A phenylalanine on a short helix marks one side of the binding site on this target, a PDZ domain-containing protein from Deuterostomia. Nearby lie a strand, a longer helix and a loop where PDZ domains typically hold a partner's C-terminus. The binder is a helical minibinder of 65 residues. All structures and binding effects described here are computed, not measured.

Target: MDSFKVVLEGPAPWGFRLQGGKDFNVPLSISRLTPGGKAAQAGVSVGDWVLSIDGENAGGLTHIEAQNKIRACGERLSLGLSRAQPPQSKPQKLH

Starting binder: SEAWESMSPEEKRLLRRLRRSLREYIREQGKYMTEEQIRELRELLKSEVGYEEFREKLMEMLVDV

The binder's second and fourth helices flank that phenylalanine, target F24, while its tail runs along target F16 and R17. Edits always refer to the binder. Each variant is compared with the parent, the best design so far.

## Variant 1

What do L62→F and D64→H do in the tail?

Result: The variant ranks far lower, with no reliable pose. In the parent, L62 lies against target R17, F24 and H63, and D64 forms a salt bridge with target R17. Histidine gives up that negative charge, and phenylalanine may crowd its neighbours.

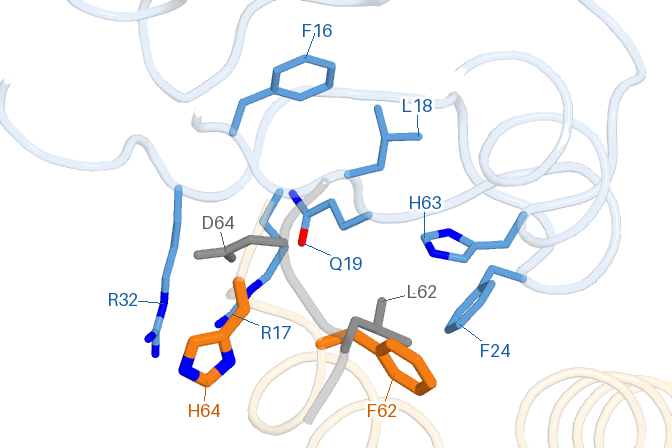
L62→F and D64→H on the parent's pose near target R17, F24 and H63, with old side chains gray, new ones orange and target residues blue. In every panel, a dashed line is a polar contact in that particular model; the text counts only contacts that most of the models share.

## Variant 2

What if L62→F is paired with V65→E, at the C-terminus?

Result: The pair is predicted to be strongly deleterious, and placement becomes uncertain. The parent's V65 hydrogen-bonds backbone to backbone with target W14, G15 and F16, and nestles against F16 and I70. That greasy pocket probably suits a charged side chain poorly.

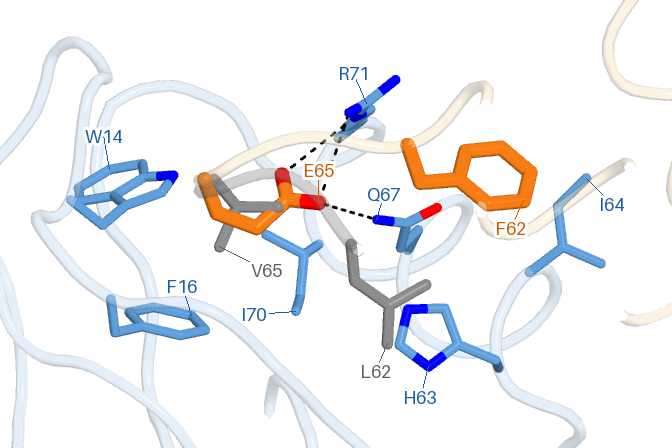
V65→E and L62→F near target W14, F16, H63 and I70.

## Variant 3

How do E24→K and Y32→I fare in the second helix?

Result: The modelled interaction gets weaker. Binder E24 rests on target I64 and Y32 on target R71, but their replacements only graze these partners. Isoleucine may lack the reach of tyrosine. Binder E28 gains a hydrogen bond to target N68 while leaving I64.

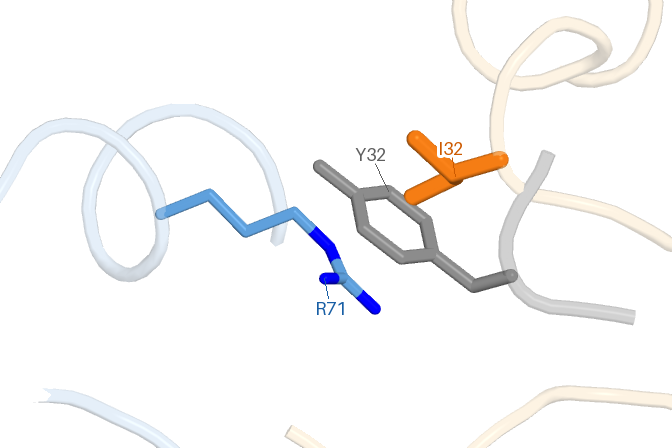
Y32→I beside target R71.

## Variant 4

What follows from L14→Q and Q29→Y, in the same helix?

Result: The variant ranks lower. Binder Q14 still touches target N25. Y29 keeps a hydrogen bond to target N68, adds one to its backbone and lies against Q67 and R71. However, Q29's hydrogen bond to R71 is gone, as is binder E28's contact with target I64, and these losses may outweigh the gains.

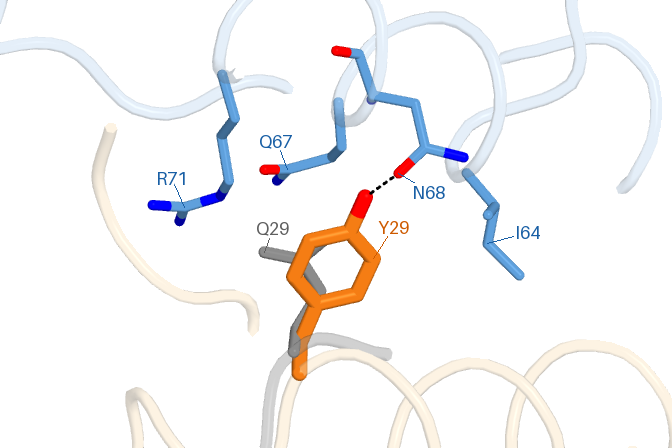
Q29→Y among target I64, Q67, N68 and R71.

## Variant 5

What about Y25→M in the second helix with L62→R in the tail?

Result: Binding is predicted to weaken greatly, and no dependable pose emerges. Methionine removes the ring that covers target H63 and I64. Arginine would bring positive charge close to target R17, a plausible source of repulsion.

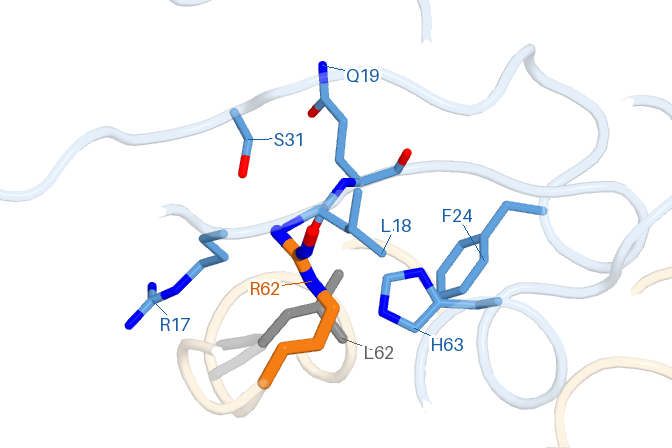
L62→R near target R17, F24 and H63.

## Variant 6

How does the tail respond to D64→R and V65→G?

Result: The variant is far inferior by the score and cannot be placed reliably. Arginine reverses the charge facing target R17, and glycine leaves nothing to fill the space by target F16 and I70. Either could loosen the tail.

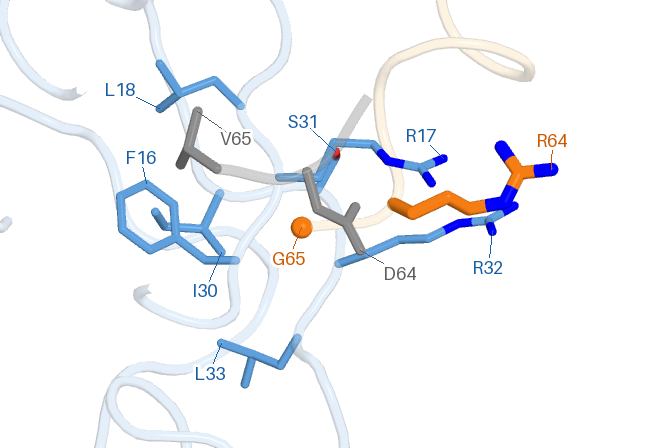
V65→G and D64→R on the parent's pose near target F16, R17 and R32.

## Variant 7

What happens with L18→N in the second helix and L62→M in the tail?

Result: The variant ranks much lower, with its pose unresolved. Both parent leucines press against target F24. Asparagine is polar and methionine more flexible, so the nonpolar cover around that ring may suffer.

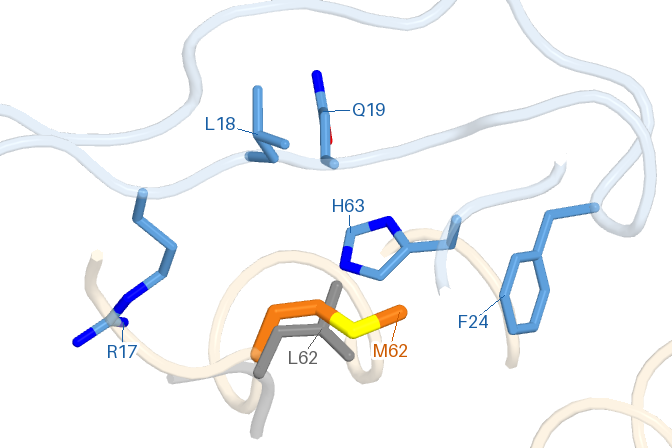
L62→M near target R17, F24 and H63.

## Variant 8

What do the charge-preserving edits R17→K and D64→E bring?

Result: They are predicted to be deleterious. Binder K17 keeps contact with target D23 and leaves the like-charged K22. E64 hydrogen-bonds to target T34 and the F16 backbone, but loses the salt bridge to target R17, which pairs with binder E60 instead. Side-chain length may matter as well as charge.

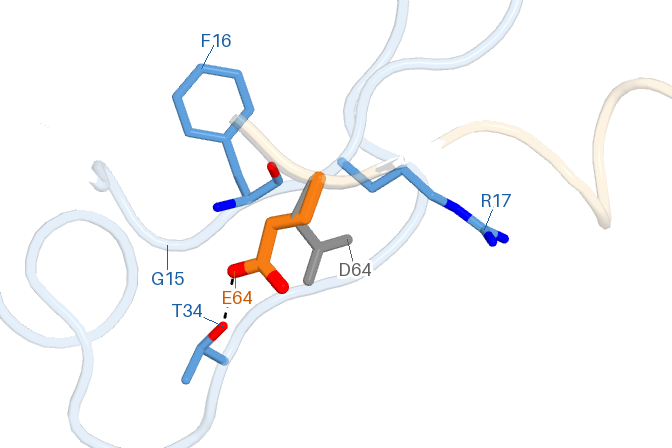
D64→E beside target G15, F16, R17 and T34.

## Variant 9

How do L14→S and E24→Y affect the second helix's fit?

Result: The modelled interaction gets weaker. Serine trades leucine's packing on target N25 for a hydrogen bond, and binder Y51 also bonds to N25. Y24 merely brushes target I64. Exposed hydrogen bonds compete with water, so they may not repay the lost packing.

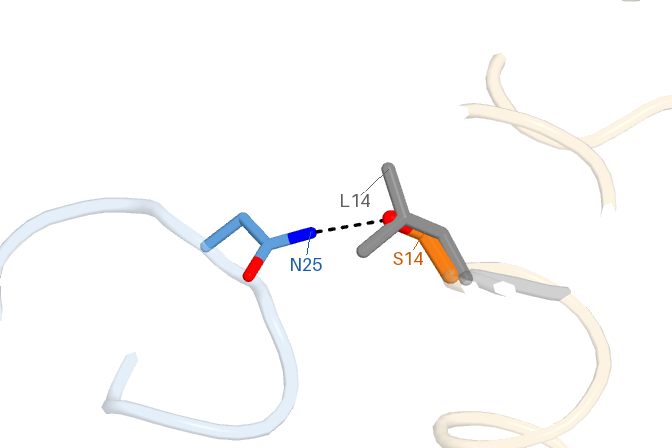
L14→S beside target N25.

## Variant 10

What comes of M59→L in the fourth helix with D64→V in the tail?

Result: The pair is predicted to weaken binding sharply, leaving no trustworthy pose. Leucine keeps position 59 nonpolar where methionine meets target F24. Valine cannot form a salt bridge with target R17, which makes it the likelier cause.

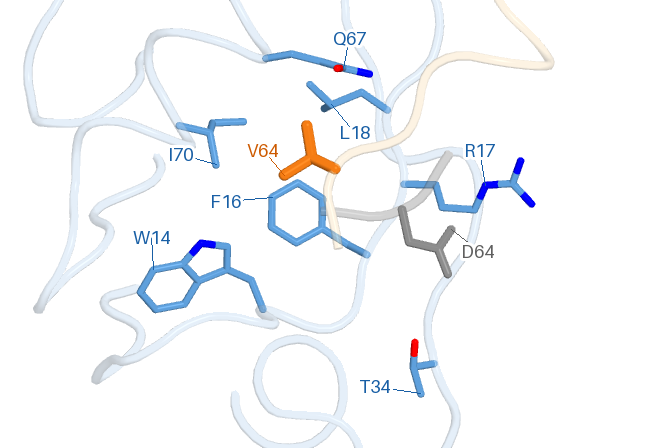
D64→V near target F16, R17 and T34.

## Variant 11

What happens with E28→F in the second helix and Y51→L in the fourth?

Result: The variant ranks far lower, and its placement is uncertain. The parent's E28 leans on target I64, and Y51 hydrogen-bonds to the backbone of target F24. Leucine cannot make that bond, and phenylalanine may fit poorly, but the contacts do not settle the cause.

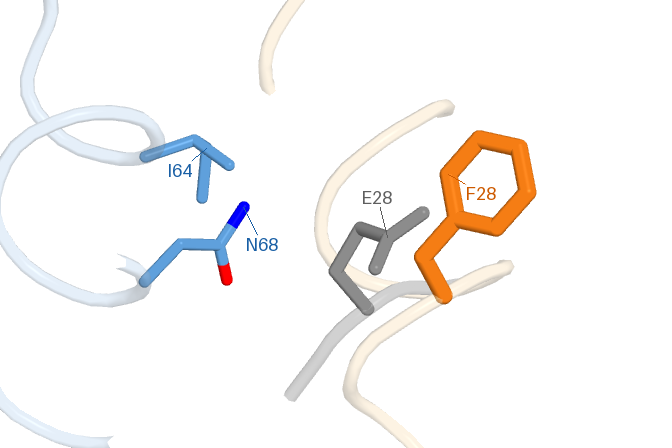
E28→F on the parent's pose near target I64 and N68.

## Variant 12

What happens with E24→Q in the second helix and Y51→W in the fourth?

Result: The variant ranks far higher and becomes the parent. Binder Q24 lies against target N68, whereas E24 lay against I64. W51 gives up the bond to target F24 and only skims D23, so that bond appears dispensable. Binder E28 also leaves target I64. These contacts do not explain so large a gain, and neither edit can be credited alone.

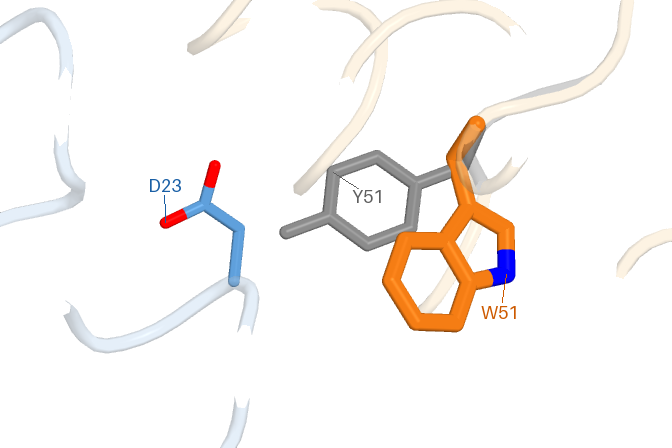
Y51→W near target D23, with the old binder laid onto the new pose.

## Variant 13

With Q24 and W51 in place, what do Q24→K and M59→Q do?

Result: They are predicted to strengthen binding and are carried forward with W51. K24 stays on target N68. Q59 keeps methionine's packing on target F24 and H63 and adds a hydrogen bond to H63, plausibly because it combines similar reach with a polar tip. Binder R17, Y25 and D64 also gain contacts with target T62, N68 and F16, respectively.

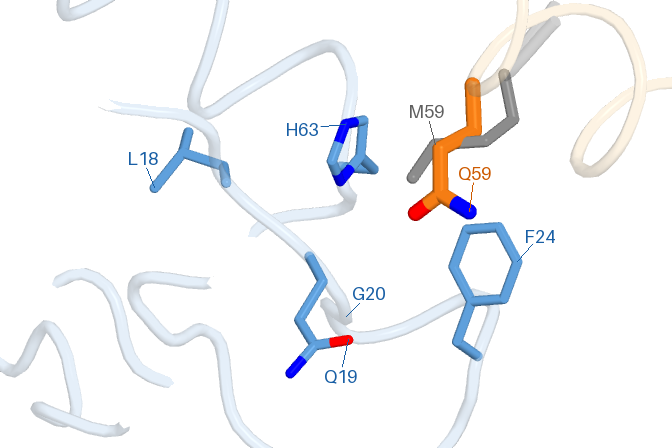
M59→Q beside target F24 and H63.

## Variant 14

How do S21→F in the second helix and Q59→F in the fourth fare?

Result: The variant is inferior by the score. The pose shifts, and F21 spreads over target F24, H63 and I64 without S21's backbone bond to N68. F59 keeps target F24 but loses H63, and binder R17 leaves target G60 and T62. The added bulk may push the helices out of position.

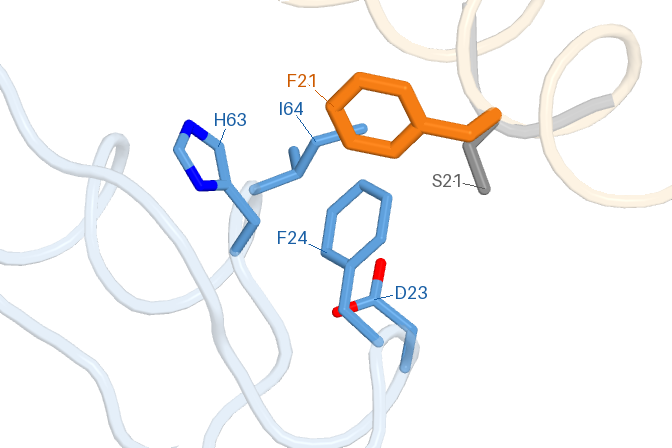
S21→F near target F24, H63 and I64, with the old binder laid onto the new pose.

## Variant 15

What do E60→V and L62→Q do where the fourth helix meets the tail?

Result: The pair is predicted to be highly deleterious, and no clear pose remains. Binder E60 hardly reaches target R17, whereas L62 in this parent sits against target I64 and Q67. Losing that leucine's nonpolar packing seems the likelier cause.

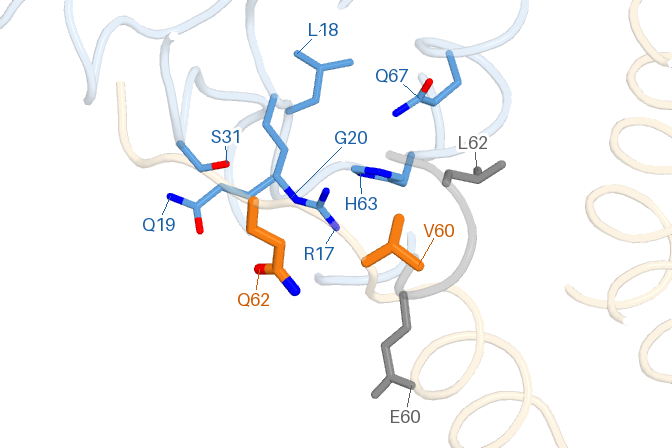
L62→Q and E60→V on the parent's pose near target R17, H63 and Q67.

## Variant 16

What follows from R17→Q and L22→M in the second helix?

Result: The modelled interaction gets much weaker, and the binder adopts a different pose. Binder R17 loses its salt bridge to target E65, its bond to the G60 backbone and its packing on T62, with Q17 just grazing target Q19. Position 22 moves from target I64 to V26. The arginine may help to orient this helix.

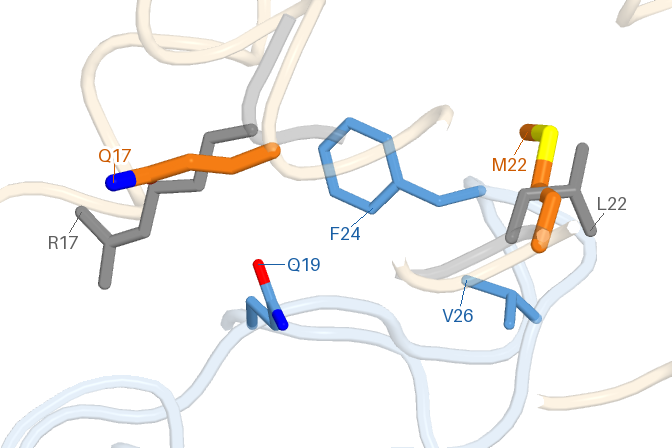
R17→Q and L22→M near target Q19, F24 and V26, with the old binder laid onto the new pose.

## Variant 17

What about L18→I in the second helix and L58→F in the fourth?

Result: The variant ranks far lower. Both new side chains settle on target F24, whereas L18 touched target D23 and T62, and L58 touched I64. Binder R17, L22 and R55 also lose contacts. Shape seems to matter here even when the chemistry stays nonpolar.

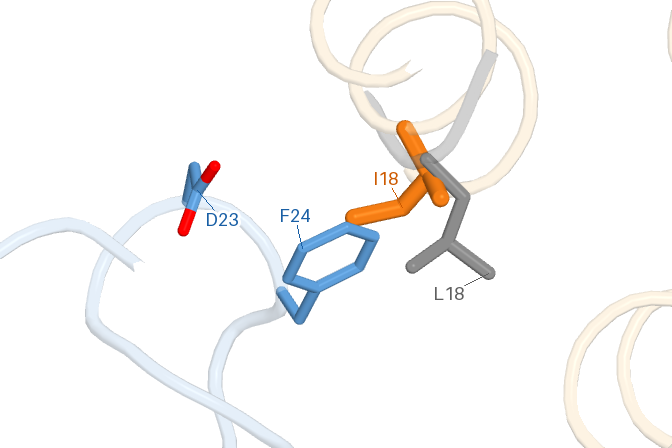
L18→I near target D23 and F24, with the old binder laid onto the new pose.

## Variant 18

How do R17→H in the second helix and Q59→I in the fourth turn out?

Result: Predicted binding weakens greatly, with no credible pose. Histidine is shorter than arginine and mostly uncharged, so it probably cannot keep the salt bridge to target E65. Isoleucine cannot hydrogen-bond to target H63.

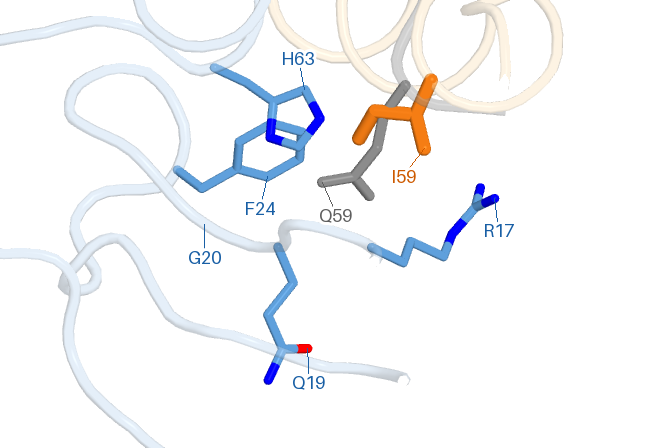
Q59→I on the parent's pose near target F24 and H63.

## What the target wants

The best design is variant 13, which differs from the start by E24→K, Y51→W and M59→Q. It ranks far higher than the start, and its interface is predicted with confidence.

Final binder: SEAWESMSPEEKRLLRRLRRSLRKYIREQGKYMTEEQIRELRELLKSEVGWEEFREKLQEMLVDV

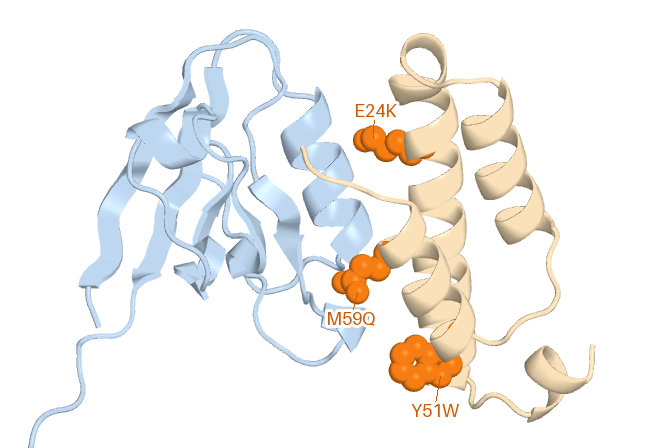
The final complex, with the target pale blue, the binder pale orange and the changed side chains as orange spheres.

Because edits always come in pairs, preferences at single positions are inferences. The predictions favor a tail with leucine at 62 against target I64 and Q67, aspartate at 64 pairing with target R17 and R32, and a terminal valine against target W14, F16 and I70. Every variant that alters the tail ranks lower.

On the helices, they favor binder R17 reaching target E65, L18 on target D23 and T62, and L22, Y25 and L58 around target I64. They also favor a small residue at 21, and Q59 touching target F24 while hydrogen-bonding to H63. K24, on target N68, and W51 belong to the best combination, though their separate contributions are unclear.

The predictions argue against changing the tail's charge or shape, shortening binder R17, and crowding target F24 with extra aromatic rings.